# Designing a nanobody against a THUMP-like domain

An arginine holds a positive charge beside the largely hydrophobic strands that form this binding site. The target is a THUMP-like domain-containing protein from Tessaracoccus, possibly just one domain of it, and the binder is a nanobody. All structures and outcomes here are computed predictions, with no laboratory measurement behind them.

Target sequence: MDTVYATTFEVDEVLPYDVKVLRRWVADRGVGTLEIKKRAIDVDPAELRRKLRPKGLGAATLILARTLAGTVAIAARRVGR

Starting nanobody: QVQLVESGGGLVQVGGSLRLSCVVSGSNFSKFILGWYRQAPGKRREMVADILPSGKTGYAGSVKGRFTISRDNAKKTSYLQMNNVKPEDTGVYYCRLLGFLLYWGQGTQVTVSS

Predicted structure:
């Protein structure tokens, strides 16, 4: 019997996959520890993280996803840590 | 914790219409990307439609012009309106929050008959 429990994320917002938009988001939230997850998308997470210039004391997760409506970055927090 | 319950499936004649519903429990419904997938027996699960929080939609080519995805934030519900259905639309339809959860519910069966 497979357990269906996975680490639960709470979505803060959905952003277009656009470096300028994401960089502003990172800066506005003061994010320094940035986790980038991807799903079926060919993006180098280390290169993207560098472009987003995370320099704060906060932590955040961006989940990159391809949708039929376009590529997005989902800003989320882990729940229950 | 987020839960998704699909409903509205059943038997529908070729050329007919059917409306599927997906009720999502949990906070932040209005911020989720909602998607519909389907799986025919012996085939891989495929994306059918999705809708962003902005209301922007996308469709698989095989359903474009026939299916419409929508959302009602007050009811925490996504809808898939299926019009002019074809035999190849037969399958189990699943609702999902894109970018999250590997969990798939039981889905709702759609069977298209002549």
């Amino acid at each position: 019997m497979d357990t269906v429990y996975a680490t639960t994320f709470e979505v803060d917002e959905v952003l277009p996959y656009d470096v300028k938009v994401l960089r502003r988001w990172v800066a506005d939230r003061g994010v320094g520890t940035l986790e980038i997850k991807k799903r079926a998308i060919d993006v180098d997470p280390a290169e993207l993280r560098r472009k987003l210039r995370p320099k704060g004391l906060g932590a955040a997760t961006l989940i990159l996803a391809r949708t039929l409506a376009g590529t997005v970055a989902i800003a989320a927090r882990r729940v229950g840590r | 914790q987020v839960q998704l319950v699909e409903s509205g499936g059943g038997l529908v004649q070729v050329g007919g219409s059917l409306r599927l519903s997906c009720v999502v429990s949990g906070s932040n419904f209005s911020k989720f990307i909602l998607g519909w997938y389907r799986q025919a027996p012996g085939k891989r699960r495929e994306m059918v439609a999705d809708i962003l929080p902005s209301g922007k939609t996308g469709y698989a080519g095989s359903v474009k012009g026939r299916f419409t995805i929508s959302r009602d934030n007050a009811k925490k519900t996504s809808y898939l309106q299926m019009n002019n259905v074809k035999p190849e639309d037969t399958g189990v339809y699943y609702c999902r929050l894109l970018g999250f959860l590997l969990y798939w519910g039981q889905g709702t069966q759609v069977t298209v008959s002549s």

Numbering runs sequentially along each chain, without an antibody scheme. Every substitution is in the nanobody, and each mutant is built on and compared with the current lead, the best design so far.

## 1. N28T/F32M/F100L

In CDR1, N28 hydrogen-bonds to target E10 and the backbone of V11, while F32 rests against V11. In CDR3, F100 meets target F9. This mutant's predicted affinity rises above the starting design's, and it becomes the current lead.

T28 and M32 keep no steady contacts, L100 only grazes target V11 and I63, and nanobody K31 loses its hydrogen bond to the target's D12 backbone. These losses do not explain the gain, and no single substitution can take the credit.

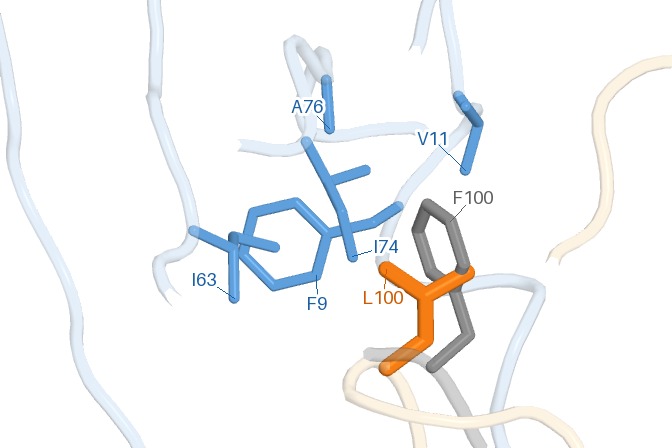
F100L near target F9, V11 and I63, with the old side chain gray, the new one orange and target residues blue. In every panel, a dashed line is a polar contact in that particular model; a bond that most other predictions lack is treated as absent in the text.

## 2. P53F

P53, in CDR2, sits against target V14. Applied to the current lead, P53F is predicted to be highly detrimental to binding.

The mutant cannot be placed confidently on the target. Proline's compact, rigid ring may shape the loop in a way phenylalanine cannot.

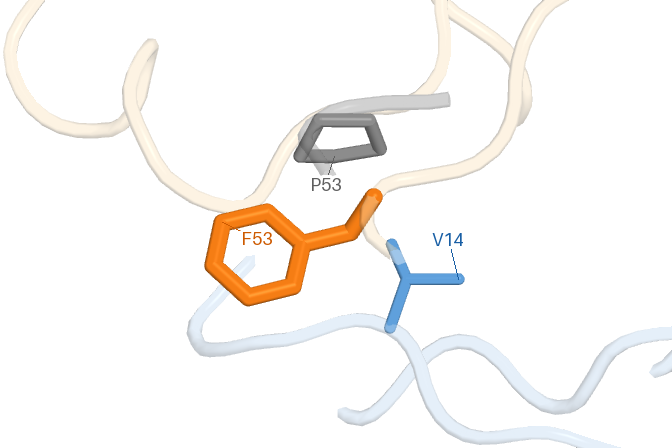
P53F beside target V14.

## 3. G99E

G99, in CDR3, lightly brushes target I63 and I74. Given G99E, the nanobody is expected to bind no differently, so the lead stands.

E99 leans on I74. Any benefit may be offset by bringing a charge near a hydrophobic surface.

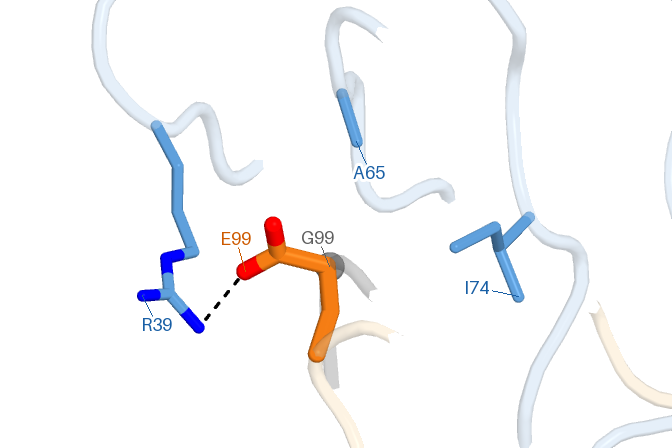
G99E with target R39, A65 and I74.

## 4. I33V/K56N/L101D

CDR1's I33 covers target V14, T67 and I74. CDR2's K56 contacts target A69 and hydrogen-bonds to its backbone, and CDR3's L101 lies against target Y5 and A6. The combined change leaves predicted affinity essentially unaltered and is not kept.

V33 retains only V14, and N56 scarcely reaches A69. However, D101 forms a salt bridge with target R39, and nanobody M32 settles against target V11. Gains and losses may cancel.

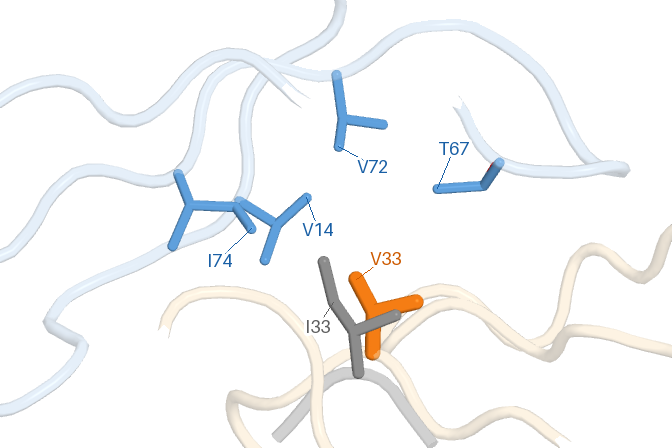
I33V among target V14, T67, V72 and I74.

## 5. D50V/Y59V/L98S

In CDR2, D50 nestles against target T67 and L68 and hydrogen-bonds to the L68 backbone, while Y59 skims L68. CDR3's L98 grazes target T67 and I74. The mutant is predicted to be strongly affinity-lowering and is dropped.

No reliable pose emerges. Valine cannot supply aspartate's side-chain hydrogen bond, a plausible cause, though the other substitutions may contribute.

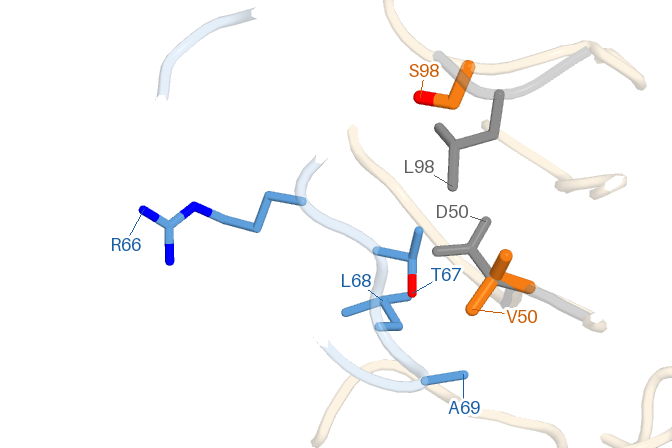
D50V and L98S near target T67, L68 and A69, with the mutant laid onto the earlier design's pose.

## 6. D50K/Y59R/L100F

D50 and Y59 both face target L68, and L100 lightly touches target V11 and I63. Following these substitutions, the nanobody is expected to bind far more weakly, and the lead stays.

Its placement is again uncertain. The starting design docks with F100, so suspicion falls on CDR2, where a long, positive lysine replaces the short hydrogen-bond acceptor at position 50.

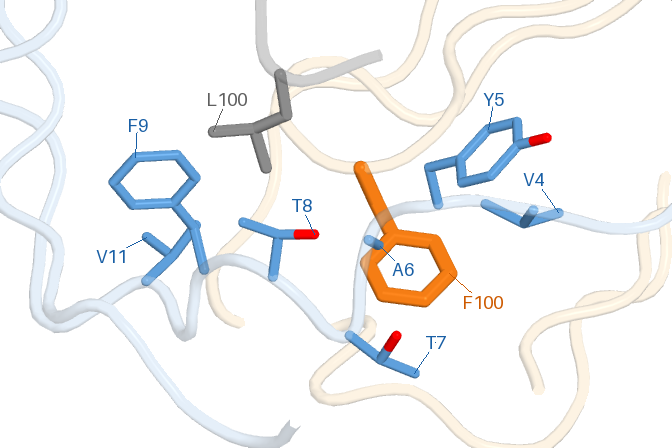
L100F near target Y5, F9 and V11, with the mutant laid onto the earlier design's pose.

## 7. G58I

G58, in CDR2, just reaches the target loop at L68 and A69. The G58I mutant's computed affinity sinks far below the current lead's.

No convincing complex forms in the prediction. A branched side chain may crowd this close approach or strain a backbone suited to glycine.

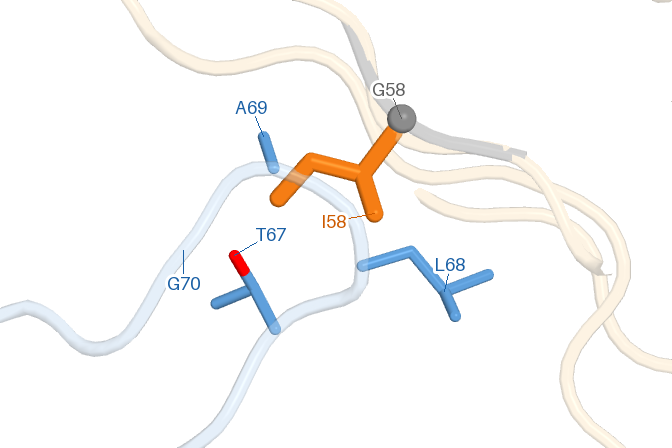
G58I beside target T67, L68, A69 and G70, with the mutant laid onto the earlier design's pose.

## 8. P53A/T57W/Y59S

Within CDR2, P53 contacts target V14, while T57 and Y59 brush target A69 and L68, respectively. Together, the substitutions are predicted to be very harmful to binding and are discarded.

The pose is unresolved. Both a large and a small replacement for P53 have now accompanied a steep drop, which fits a structural role for proline, although bulky W57 or S59 could also be responsible here.

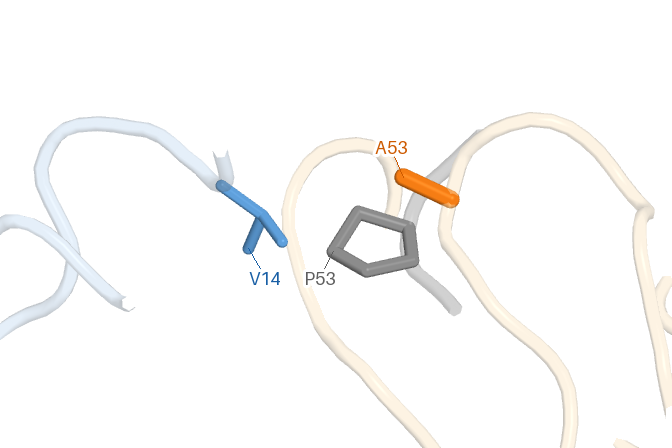
P53A next to target V14.

## 9. L101F

L101 rests on target Y5 and A6. With L101F, the nanobody is expected to bind about as well, and the lead is unchanged.

F101 makes only glancing contact with target T7 and F9, suggesting that leucine's original contacts contribute little.

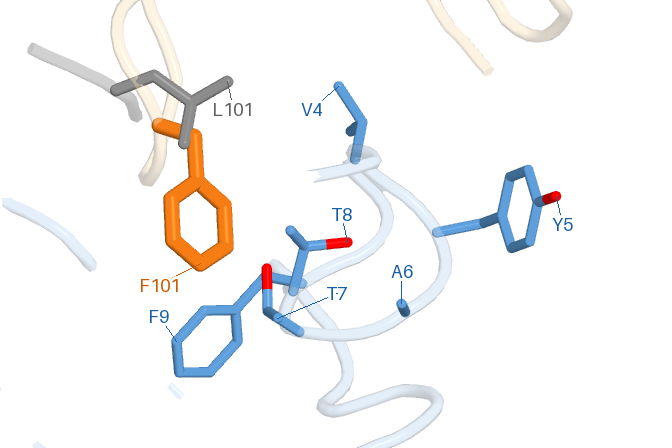
L101F along target V4 to F9.

## 10. K31R/L52Y/L102I

CDR1's K31 lies against target V11, CDR2's L52 against target A69 and V72, and CDR3's L102 against target R39. This change sharply decreases predicted affinity and is set aside.

No trustworthy pose is found. Tyrosine may be too large for the space by A69 and V72, but its effect cannot be separated from the two milder substitutions.

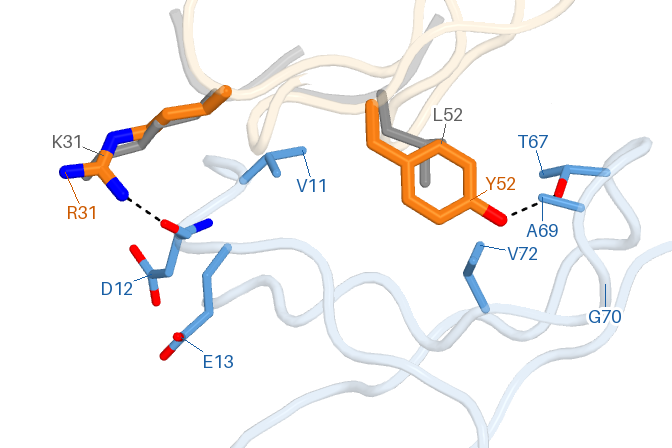
L52Y and K31R with target V11, D12, A69 and V72.

## 11. Y59P/L101R/L102M

Y59 skims target L68, L101 contacts target Y5 and A6, and L102 adjoins target R39. The mutant is predicted to be affinity-preserving and does not replace the lead.

P59 still brushes L68, R101 and M102 graze R39, and nanobody L98 moves against target I74. Tyrosine at 59 appears dispensable, pointing toward its partner substitutions in mutants 5, 6 and 8.

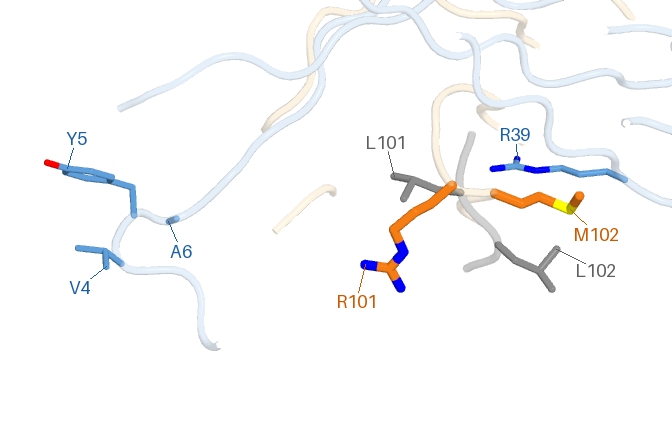
L101R and L102M with target Y5, A6 and R39.

## 12. L52M/G99V/L101M

L52 contacts target A69 and V72, G99 grazes target I63 and I74, and L101 meets target Y5 and A6. After these substitutions, the nanobody is expected to bind more weakly, so the lead holds.

M52 keeps both partners, V99 presses against I63 and I74, and M101 has no lasting contact. Nanobody M32 gains target V11 and D50 hydrogen-bonds to the target's A69 backbone, while framework M47 loses target T67. The contacts offer no clear explanation for the decline.

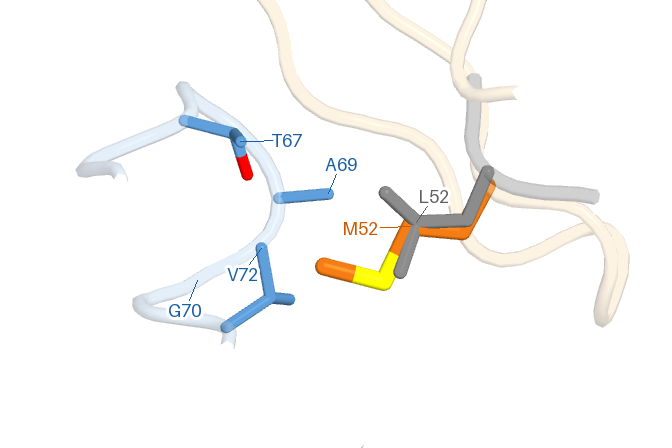
L52M near target T67, A69 and V72.

## 13. L101N

Here L101, against target Y5 and A6, gives way to a small polar residue. The L101N mutant's modelled affinity stays level with the current lead's, and it is not adopted.

The pose shifts, and N101 barely reaches target V4 and Y5. This position apparently does not need a hydrophobic side chain.

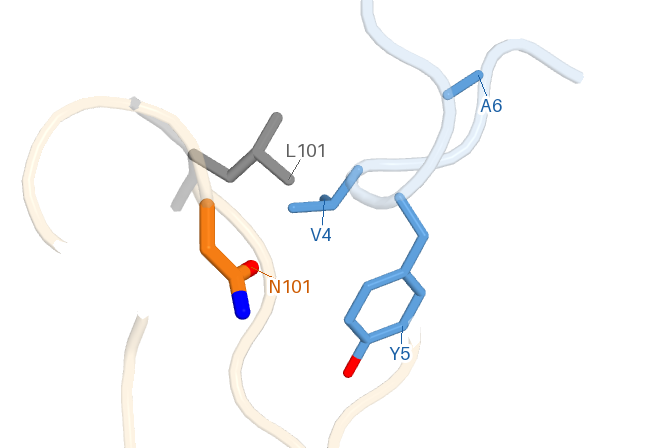
L101N beside target V4, Y5 and A6.

## 14. L98P/L100T/L101G

In CDR3, L98 grazes target T67 and I74, L100 grazes target V11 and I63, and L101 lies on target Y5 and A6. Replacing all three is predicted to be neutral for binding, and the lead remains.

P98, T100 and G101 faintly touch target I74, V11 and R39, respectively. These leucines seem to carry little of this lead's interface.

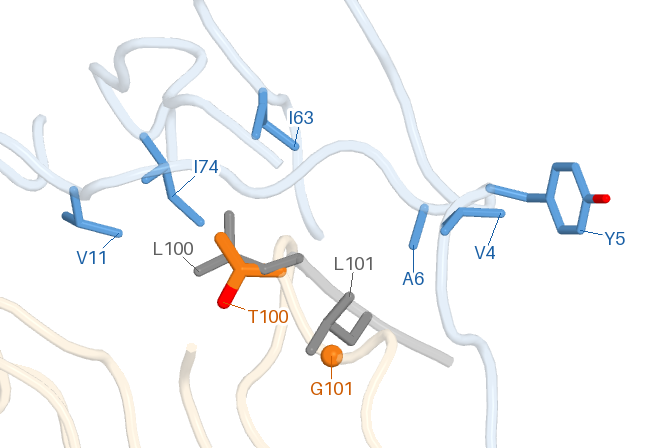
L100T and L101G with target Y5, A6, V11 and I63.

## 15. L102E

L102 sits against target R39. Given L102E, the nanobody is predicted to bind better, and this mutant becomes the current lead.

E102 forms a salt bridge with R39, and nanobody L98 closes onto target I74. Charge pairing is the likely reason: the same L98 contact appears in mutant 11, with uncharged M102, without a predicted gain.

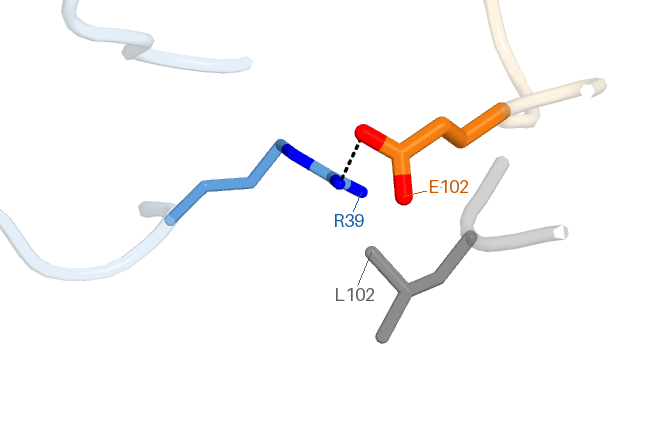
L102E at target R39, with the old binder laid onto the new pose.

## 16. I33M/K56M/L100I

I33 covers target V14, T67 and I74, K56 contacts and hydrogen-bonds to target A69, and L100 now rests on target F9. The change greatly decreases predicted affinity and is rejected.

I100 reaches target F9, V11 and I63, but M33 loses I74 and M56 only grazes A69. Nanobody K31 gains contact with target E13 and a backbone hydrogen bond with V14, yet approaches the like-charged R29. Nanobody D50 loses target T67, and both L98 and E102 lose target R39. Breaking the salt bridge and loosening the hold on the target loop plausibly outweigh the additions.

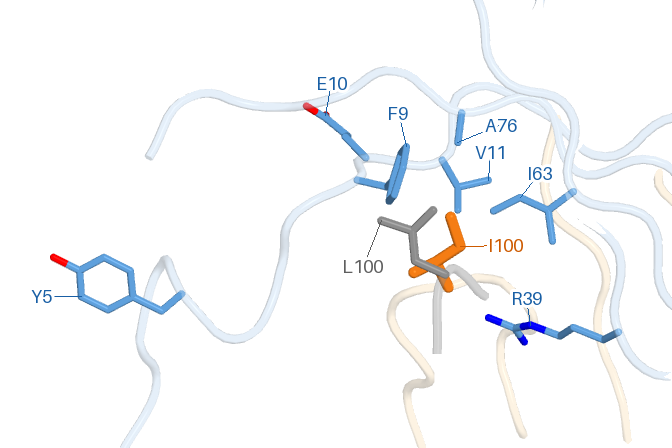
L100I among target F9, V11 and I63.

## What the target wants

The best design is mutant 15, carrying N28T/F32M/F100L/L102E. Its predicted binding is far better than the starting design's, with moderate confidence in the interface.

Final nanobody: QVQLVESGGGLVQVGGSLRLSCVVSGSTFSKMILGWYRQAPGKRREMVADILPSGKTGYAGSVKGRFTISRDNAKKTSYLQMNNVKPEDTGVYYCRLLGLLEYWGQGTQVTVSS

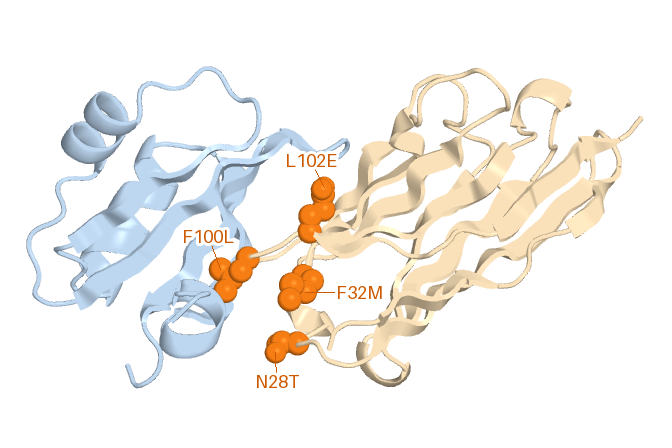
The final complex, with the target pale blue, the nanobody pale orange and side chains that differ from the start as orange spheres.

The predictions favor an acidic partner for target R39, with glutamate at nanobody position 102 giving the only gain traced to a single substitution. They also favor moderately sized hydrophobic side chains over the target's strands: nanobody I33 on V14, T67 and I74, L98 on I74 and R39, and L100 on F9. Nanobody K31 adds a hydrogen bond to the target's V11 backbone.

Around the target's L68–A69 loop, the predictions favor leaving most of CDR2 alone. D50 and K56 supply hydrogen bonds to the target backbone, L52 fits against A69 and V72, and framework M47 touches L68. Nearby, P53 meets target V14.

Avoid bulky replacements for nanobody P53 and G58, and be wary of replacing D50 or enlarging L52, although those two are tested only in combinations. Positions 59 and 101 appear more forgiving, and extra hydrophobic contact alone is no guarantee of better predicted binding.